Scientist: A tryptophan on one of the target's helices lies against a tyrosine from our nanobody's CDR1. The target is a RimJ/RimL family N-acetyltransferase from Cytophagales, and numbering runs sequentially along each chain.

Target: MTVIKLRPYRREDAENLVRYANNPGVTRGVRDSFPSPYTSADAQVWIAQCLEEPAASRQLNRAITLADELIGGIGVIPNGDVFRYSAEVGYWLGEPFWGQGYASDALRQITALAFAQTDLHRLYAGVFAFNQASMRVLEKAGYHREAIHQSAVYKEGQFWDEHLFVKFRG

Starting nanobody: EVQLVESGGGLVQAGGSLRLSCAASGSILGSYATRWYRQAPGKQRELVASIYRNGSTSYVDSVKGRFTISRDNAENTLYLQMNSLKPEDTAVYYCWDGEGMFGGRSYWGQGTQVTVSS

Co-folded model of the target and the binder:
Amino acid sequence: MTVIKLRPYRREDAENLVRYANNPGVTRGVRDSFPSPYTSADAQVWIAQCLEEPAASRQLNRAITLADELIGGIGVIPNGDVFRYSAEVGYWLGEPFWGQGYASDALRQITALAFAQTDLHRLYAGVFAFNQASMRVLEKAGYHREAIHQSAVYKEGQFWDEHLFVKFRG
Amino acid sequence: EVQLVESGGGLVQAGGSLRLSCAASGSILGSYATRWYRQAPGKQRELVASIYRNGSTSYVDSVKGRFTISRDNAENTLYLQMNSLKPEDTAVYYCWDGEGMFGGRSYWGQGTQVTVSS
Repeated sequence: MTVIKLRPYRREDAENLVRYANNPGVTRGVRDSFPSPYTSADAQVWIAQCLEEPAASRQLNRAITLADELIGGIGVIPNGDVFRYSAEVGYWLGEPFWGQGYASDALRQITALAFAQTDLHRLYAGVFAFNQASMRVLEKAGYHREAIHQSAVYKEGQFWDEHLFVKFRG
Repeated sequence: EVQLVESGGGLVQAGGSLRLSCAASGSILGSYATRWYRQAPGKQRELVASIYRNGSTSYVDSVKGRFTISRDNAENTLYLQMNSLKPEDTAVYYCWDGEGMFGGRSYWGQGTQVTVSS
């Protein structure tokens, strides 16, 4: 059985990053800030940013890998001030690797890493209403739907609800 | 359209202070990370300071203890307080904002000149 592993990015990941991120199926389910098309320059900038992040940011960014080859990305971005014990979780996975449990496994791994390495209490992820597969992925990783943010998303020429999923420490 | 506009540069004597501002429109600063860079004549642009979503900061060694990066979320403005300025701080200063995880659009201001005389 093939097992995914999370690791820090490295410069050699740029080729696979472009290969799998430059896909309309991937970009449909993420924010507009995710590059489309996804270029080699975009990959290089992102990897450099991840390599420069200080520990104090508590941001966790990891390549999702099979046999040490990047197949996707996953990250945790902590909030500040009164929200400092909450963090946003996001992921994407290359289309050839969908439907095999890899995304849920990556979420379980980053969740465990976040609670082991930080003082975070609450992890959350927003999912666009049309993305039922990602909702199931989050549920399989032990997240539960906490709220629906009505008409919060504008994508593909229309408004969509955002479904908010959460997981707490403990 | 995202725009970043720097201001507050100028000529100052060594030992003096300046405060740079970067006003953003078209996007909210600091959704991932926001930074100041500088470029001296004939040199490559270098990172000076960063502030992250959680408010944590980092600095290049040459400015630690002298420069302070801060962000005003209500005004959507990034600041760089520069104290104890040295001639080697002379550069064009640029603000930068990165919008998200997994790679994302990043935006640059057009820069503001800081000149520190002996």

Colleague: That is target W46 against binder Y32. The structures here are models, so every effect on binding is a prediction rather than a measurement. Each trial is compared with the parent, the best design so far.

Scientist: What do N54Y in CDR2 and G100R in CDR3 do?

Colleague: The pair is computed to be strongly unfavorable. N54 hydrogen-bonds to the backbone of target A56 and S57, while G100 grazes target S33 and W46. Either larger side chain might crowd the interface, but the variant has no reliable pose to examine.

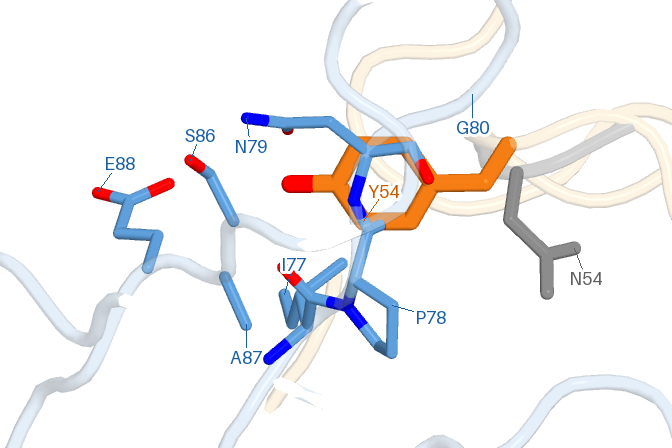
N54Y laid onto the parent's pose near target P78 and N79, with the old side chain gray, the new one orange and target residues blue. The close-ups each come from a single predicted structure, whose polar contacts are dashed; a bond that most other predictions lack is treated as absent in the text.

Scientist: And Y52P with R53S, both in CDR2?

Colleague: This variant is predicted to bind far more weakly. The mutations remove Y52's packing on target P54 and S57, and R53's salt bridge to target E88 and hydrogen bond to N79. Proline may also distort the loop, though again the pose is uncertain.

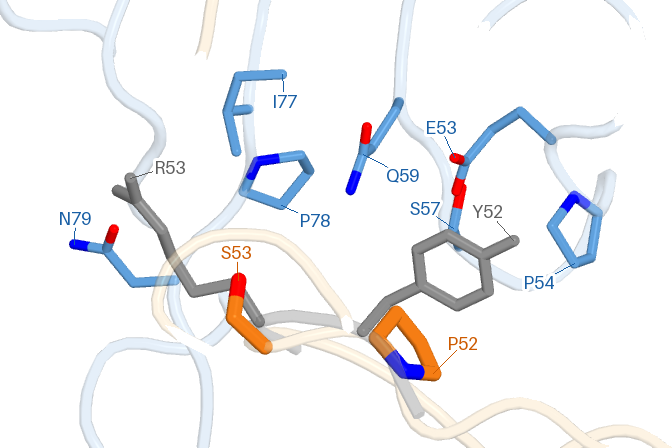
Y52P and R53S near target P54, S57 and N79.

Scientist: How about M101F and F102Q in CDR3?

Colleague: Predicted binding is about unchanged. F101 keeps methionine's packing on target I77, E88 and G90. Q102 trades broad packing, including target F34 and W92, for a hydrogen bond to target Y9. Gains and losses may cancel.

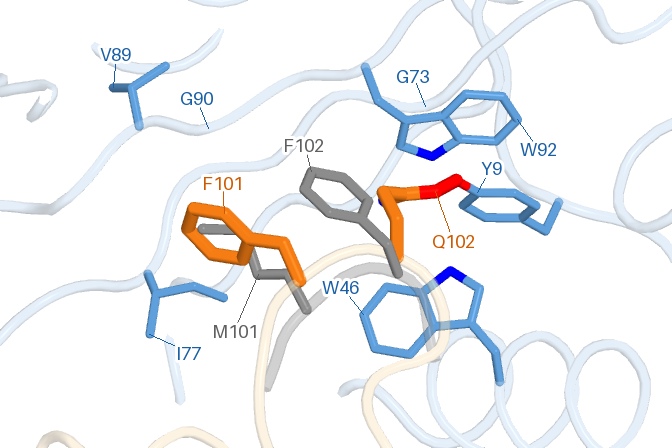
M101F and F102Q near target Y9, I77 and W92.

Scientist: What about E99K and G103A in that loop?

Colleague: They are computed to be unfavorable. K99's backbone hydrogen-bonds to target S33, and A103 packs on target F34 and Y38, where glycine only brushed. However, binder Y32 loses its bond to target N61, so the new contacts may come at the expense of fit elsewhere.

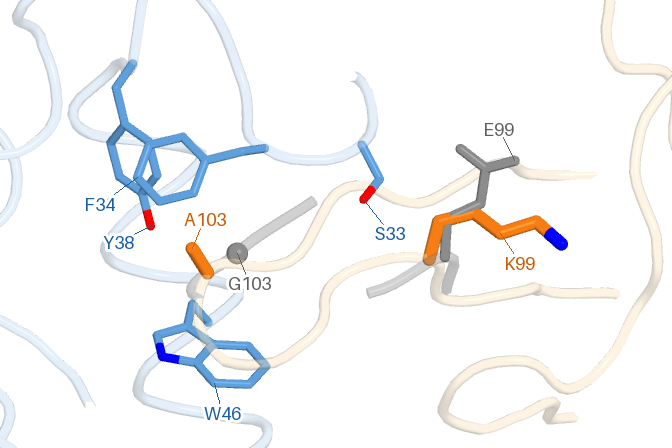
E99K and G103A near target S33, F34 and Y38.

Scientist: What follows from N54S in CDR2 with R105G in CDR3?

Colleague: The design is predicted to bind more tightly and becomes the parent. S54 still packs on target P78 but gives up asparagine's hydrogen bonds. G105 loses arginine's bond to target D32 while keeping the backbone pairing with S33. Smaller residues may let the loops settle, as binder Y52 now reaches target Q59, but neither mutation can be credited alone.

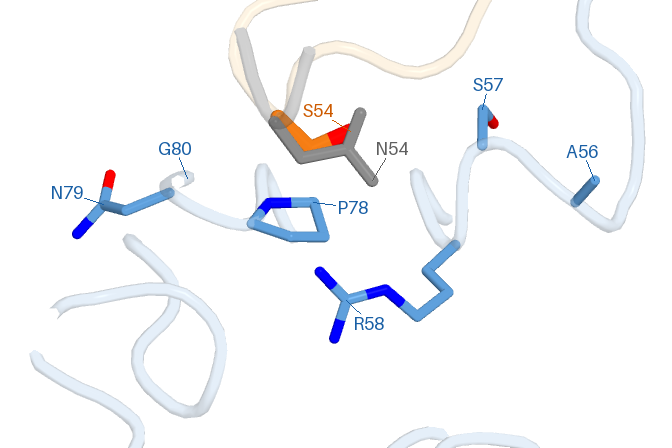
N54S near target A56, S57 and P78.

Scientist: And F102Y with G104T in CDR3?

Colleague: Much weaker binding is predicted. Y102 keeps target F34, G90 and W92 but leaves W46, G73, I74 and Y91, while T104 hydrogen-bonds to the backbone of target S33. The added hydroxyl may be awkward to bury, or threonine may restrict the loop.

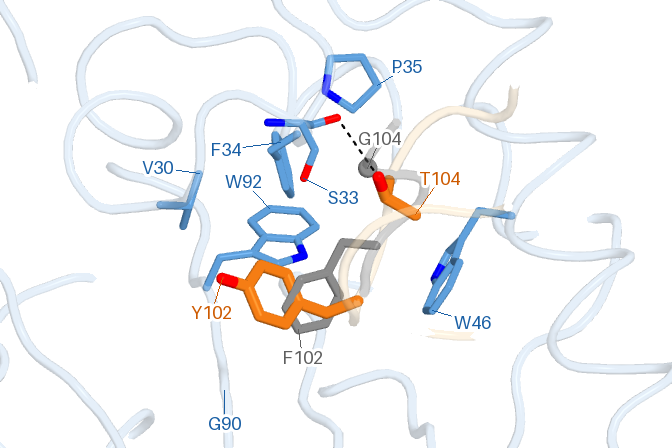
F102Y and G104T near target S33, F34 and W92.

Scientist: What does S56Y do in CDR2?

Colleague: It is computed to be favorable and is carried forward. Serine hydrogen-bonds to the backbone of target A56, whereas tyrosine packs on both A56 and S57. Covering these small helix residues with a ring seems worth more than that bond.

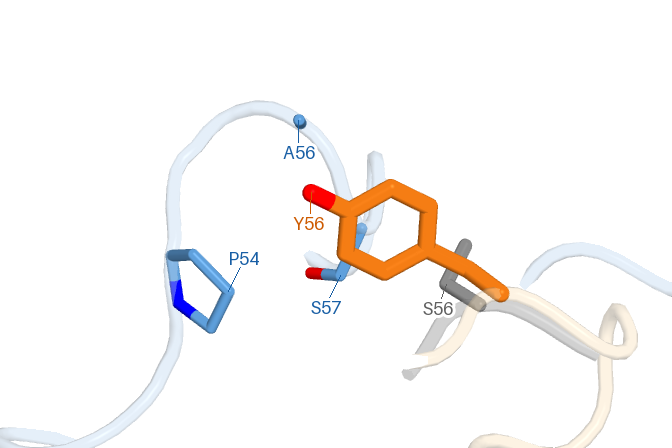
S56Y beside target P54, A56 and S57.

Scientist: And A33M in CDR1?

Colleague: Its computed effect is neutral. Alanine has no stable contact, and methionine reaches target Q49. Binder Y32 and Y52 lose packing on target E53, perhaps offsetting that gain.

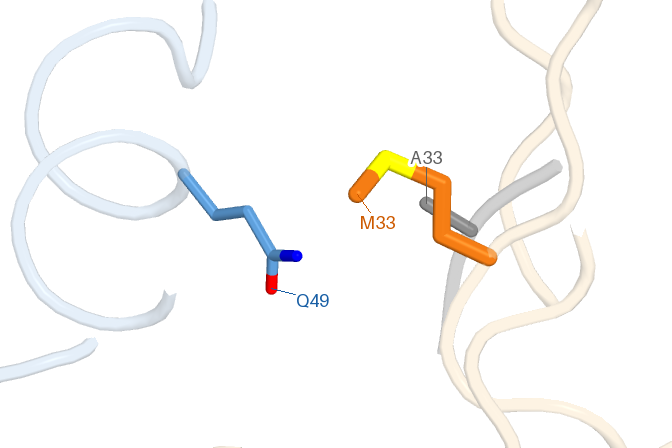
A33M beside target Q49.

Scientist: How do W96H and G103Y fare in CDR3?

Colleague: That combination is predicted to bind more weakly. H96 replaces tryptophan's packing on target Q49 with a hydrogen bond. Y103 adds packing on target F34, P35 and W92, but binder M101 leaves target G75 and I77. Lost packing or a displaced loop could be responsible.

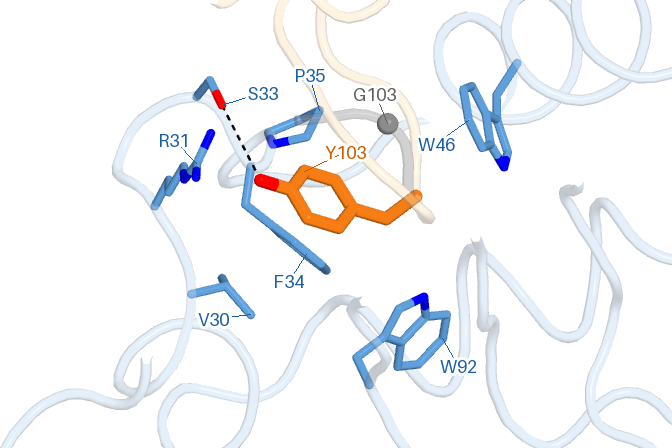
G103Y near target F34, P35 and W92, with the old binder laid onto the new pose.

Scientist: What about Y52F and Y56D in CDR2?

Colleague: Together they are computed to be about neutral. F52 keeps target E53 and Q59 but loses P54 and S57. D56 exchanges the ring's packing for a salt bridge to target R58, which may compensate. The parent keeps both tyrosines.

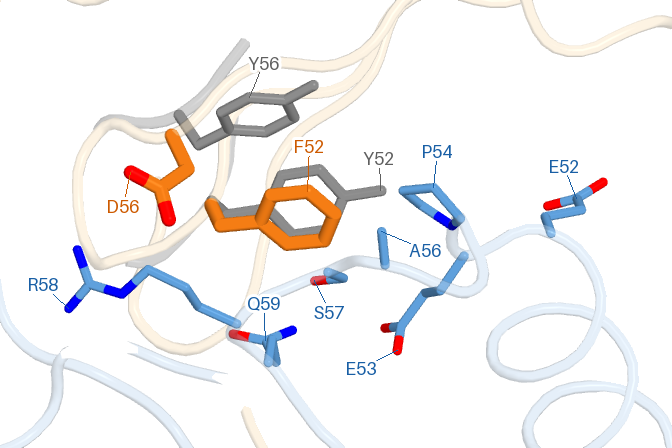
Y52F and Y56D near target E53, R58 and Q59.

Scientist: And S31R in CDR1?

Colleague: Little change in binding is predicted. Neither side chain touches the target consistently, so the added charge has no evident partner.

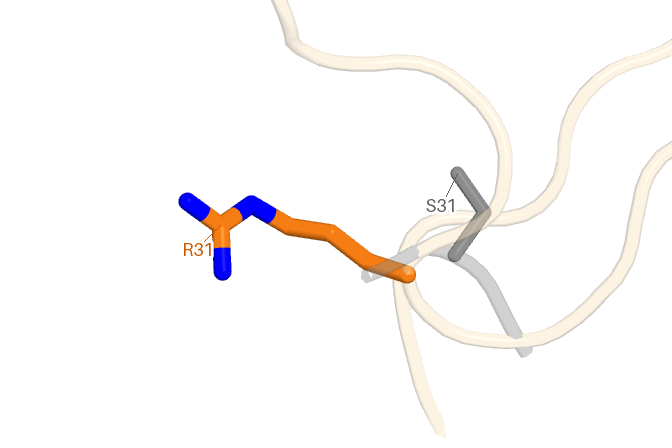
S31R, with no target residue close enough to be drawn.

Scientist: What does G103L do by itself in CDR3?

Colleague: It is computed to be unfavorable. Glycine skims the surface, whereas leucine packs on target A21, F34, Y38 and W92. Meanwhile binder Y32 loses its bond to target Q59, and binder Y52 its packing on E53. As with alanine and tyrosine here, a side chain may shift the whole nanobody, and this trial isolates the cost.

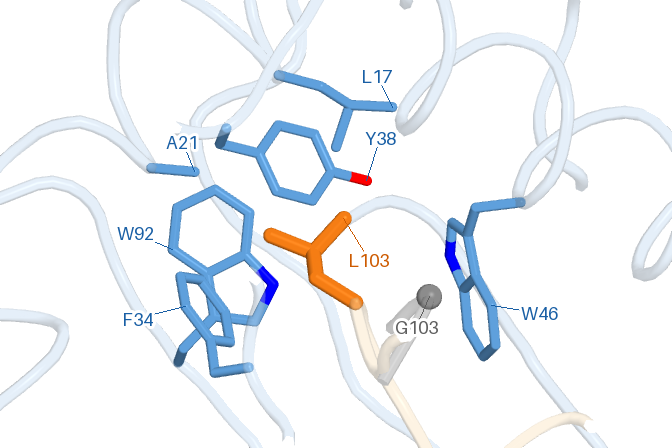
G103L near target A21, F34, Y38 and W92.

Scientist: How about Y32L in CDR1 with Y52R in CDR2?

Colleague: The variant is predicted to bind more weakly. L32 still packs on target W46 but cannot make tyrosine's hydrogen bonds to E53, Q59 and N61. R52 gains a salt bridge to target E53 but loses the ring's packing. That charge pair apparently cannot repay the combined losses.

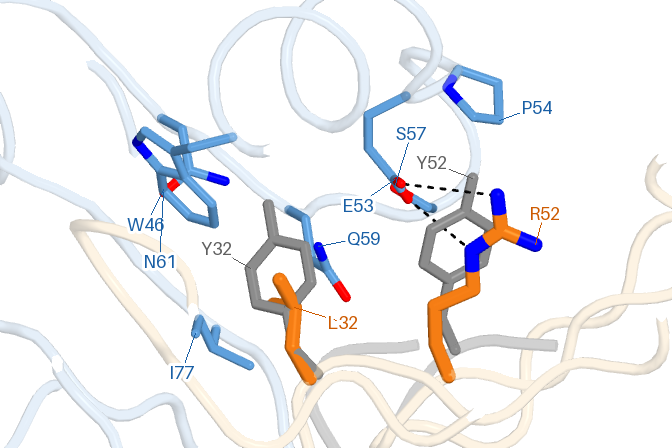
Y32L and Y52R near target W46, E53 and Q59.

Scientist: And R35K in CDR1 with S106Y in CDR3?

Colleague: Tighter binding is predicted, making this the new parent. K35 preserves the salt bridge to target E52 and adds a hydrogen bond to Q49. Y106 packs on target V45, which serine hardly reaches. Binder Y32 also shifts from target Q59 and N61 toward Q49. A better grip on this helix may explain the pair's benefit.

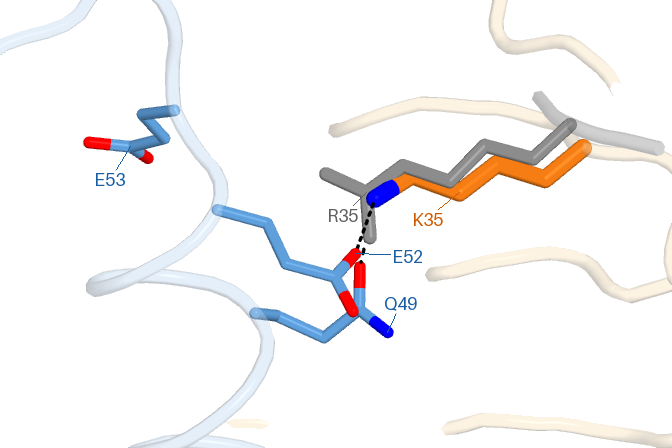
R35K beside target Q49, E52 and E53.

Scientist: What does F102L do in CDR3?

Colleague: It is computed to be neutral, so phenylalanine stays. Leucine keeps the backbone hydrogen bond to target W92 and the packing on G90, trading contacts such as I77 for I74 and Y91. An aromatic ring seems optional here.

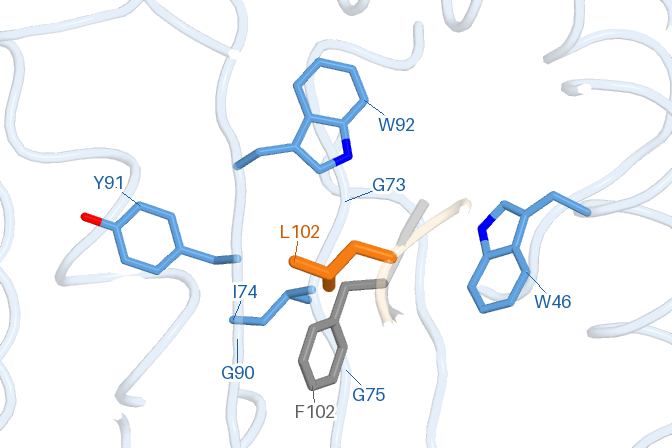
F102L near target I74, G90, Y91 and W92.

Scientist: Which design is best overall?

Colleague: The one carrying R35K, N54S, S56Y, R105G and S106Y. It is predicted to bind far more tightly than the start, with a confidently modeled interface.

Final nanobody: EVQLVESGGGLVQAGGSLRLSCAASGSILGSYATKWYRQAPGKQRELVASIYRSGYTSYVDSVKGRFTISRDNAENTLYLQMNSLKPEDTAVYYCWDGEGMFGGGYYWGQGTQVTVSS

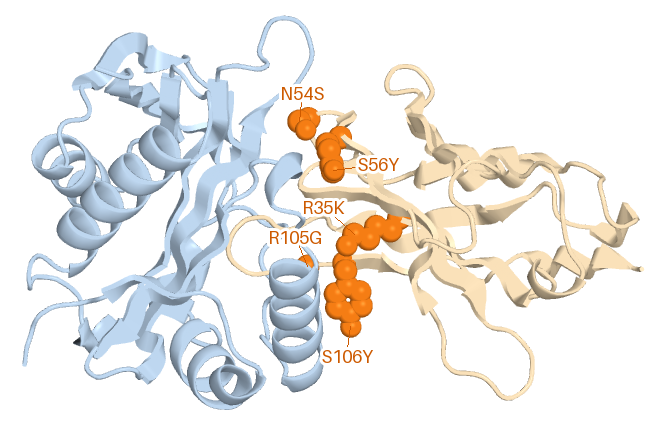
The final complex, with the target pale blue, the binder pale orange and side chains that differ from the start as orange spheres.

Scientist: So what does this target want from a binder?

Colleague: Along the target's V45 to E52 helix, the predictions favor aromatic packing from binder Y32, W96 and Y106, with K35 pairing with target E52. Around target P54 to S57, they favor tyrosines at binder 52 and 56, while a small residue at 54 fits against target P78. Binder R53 supplies a positive charge for target E88, and nonpolar side chains at binder 101 and 102 cover the target's strands, with some freedom in shape.

The clearest thing to avoid is replacing binder G103, even when that adds contacts. The predictions also discourage bulk at binder 54 and 100, proline at 52 with loss of R53, F102Y with G104T, and removing the rings at 32 and 52, though each of those warnings rests on paired mutations.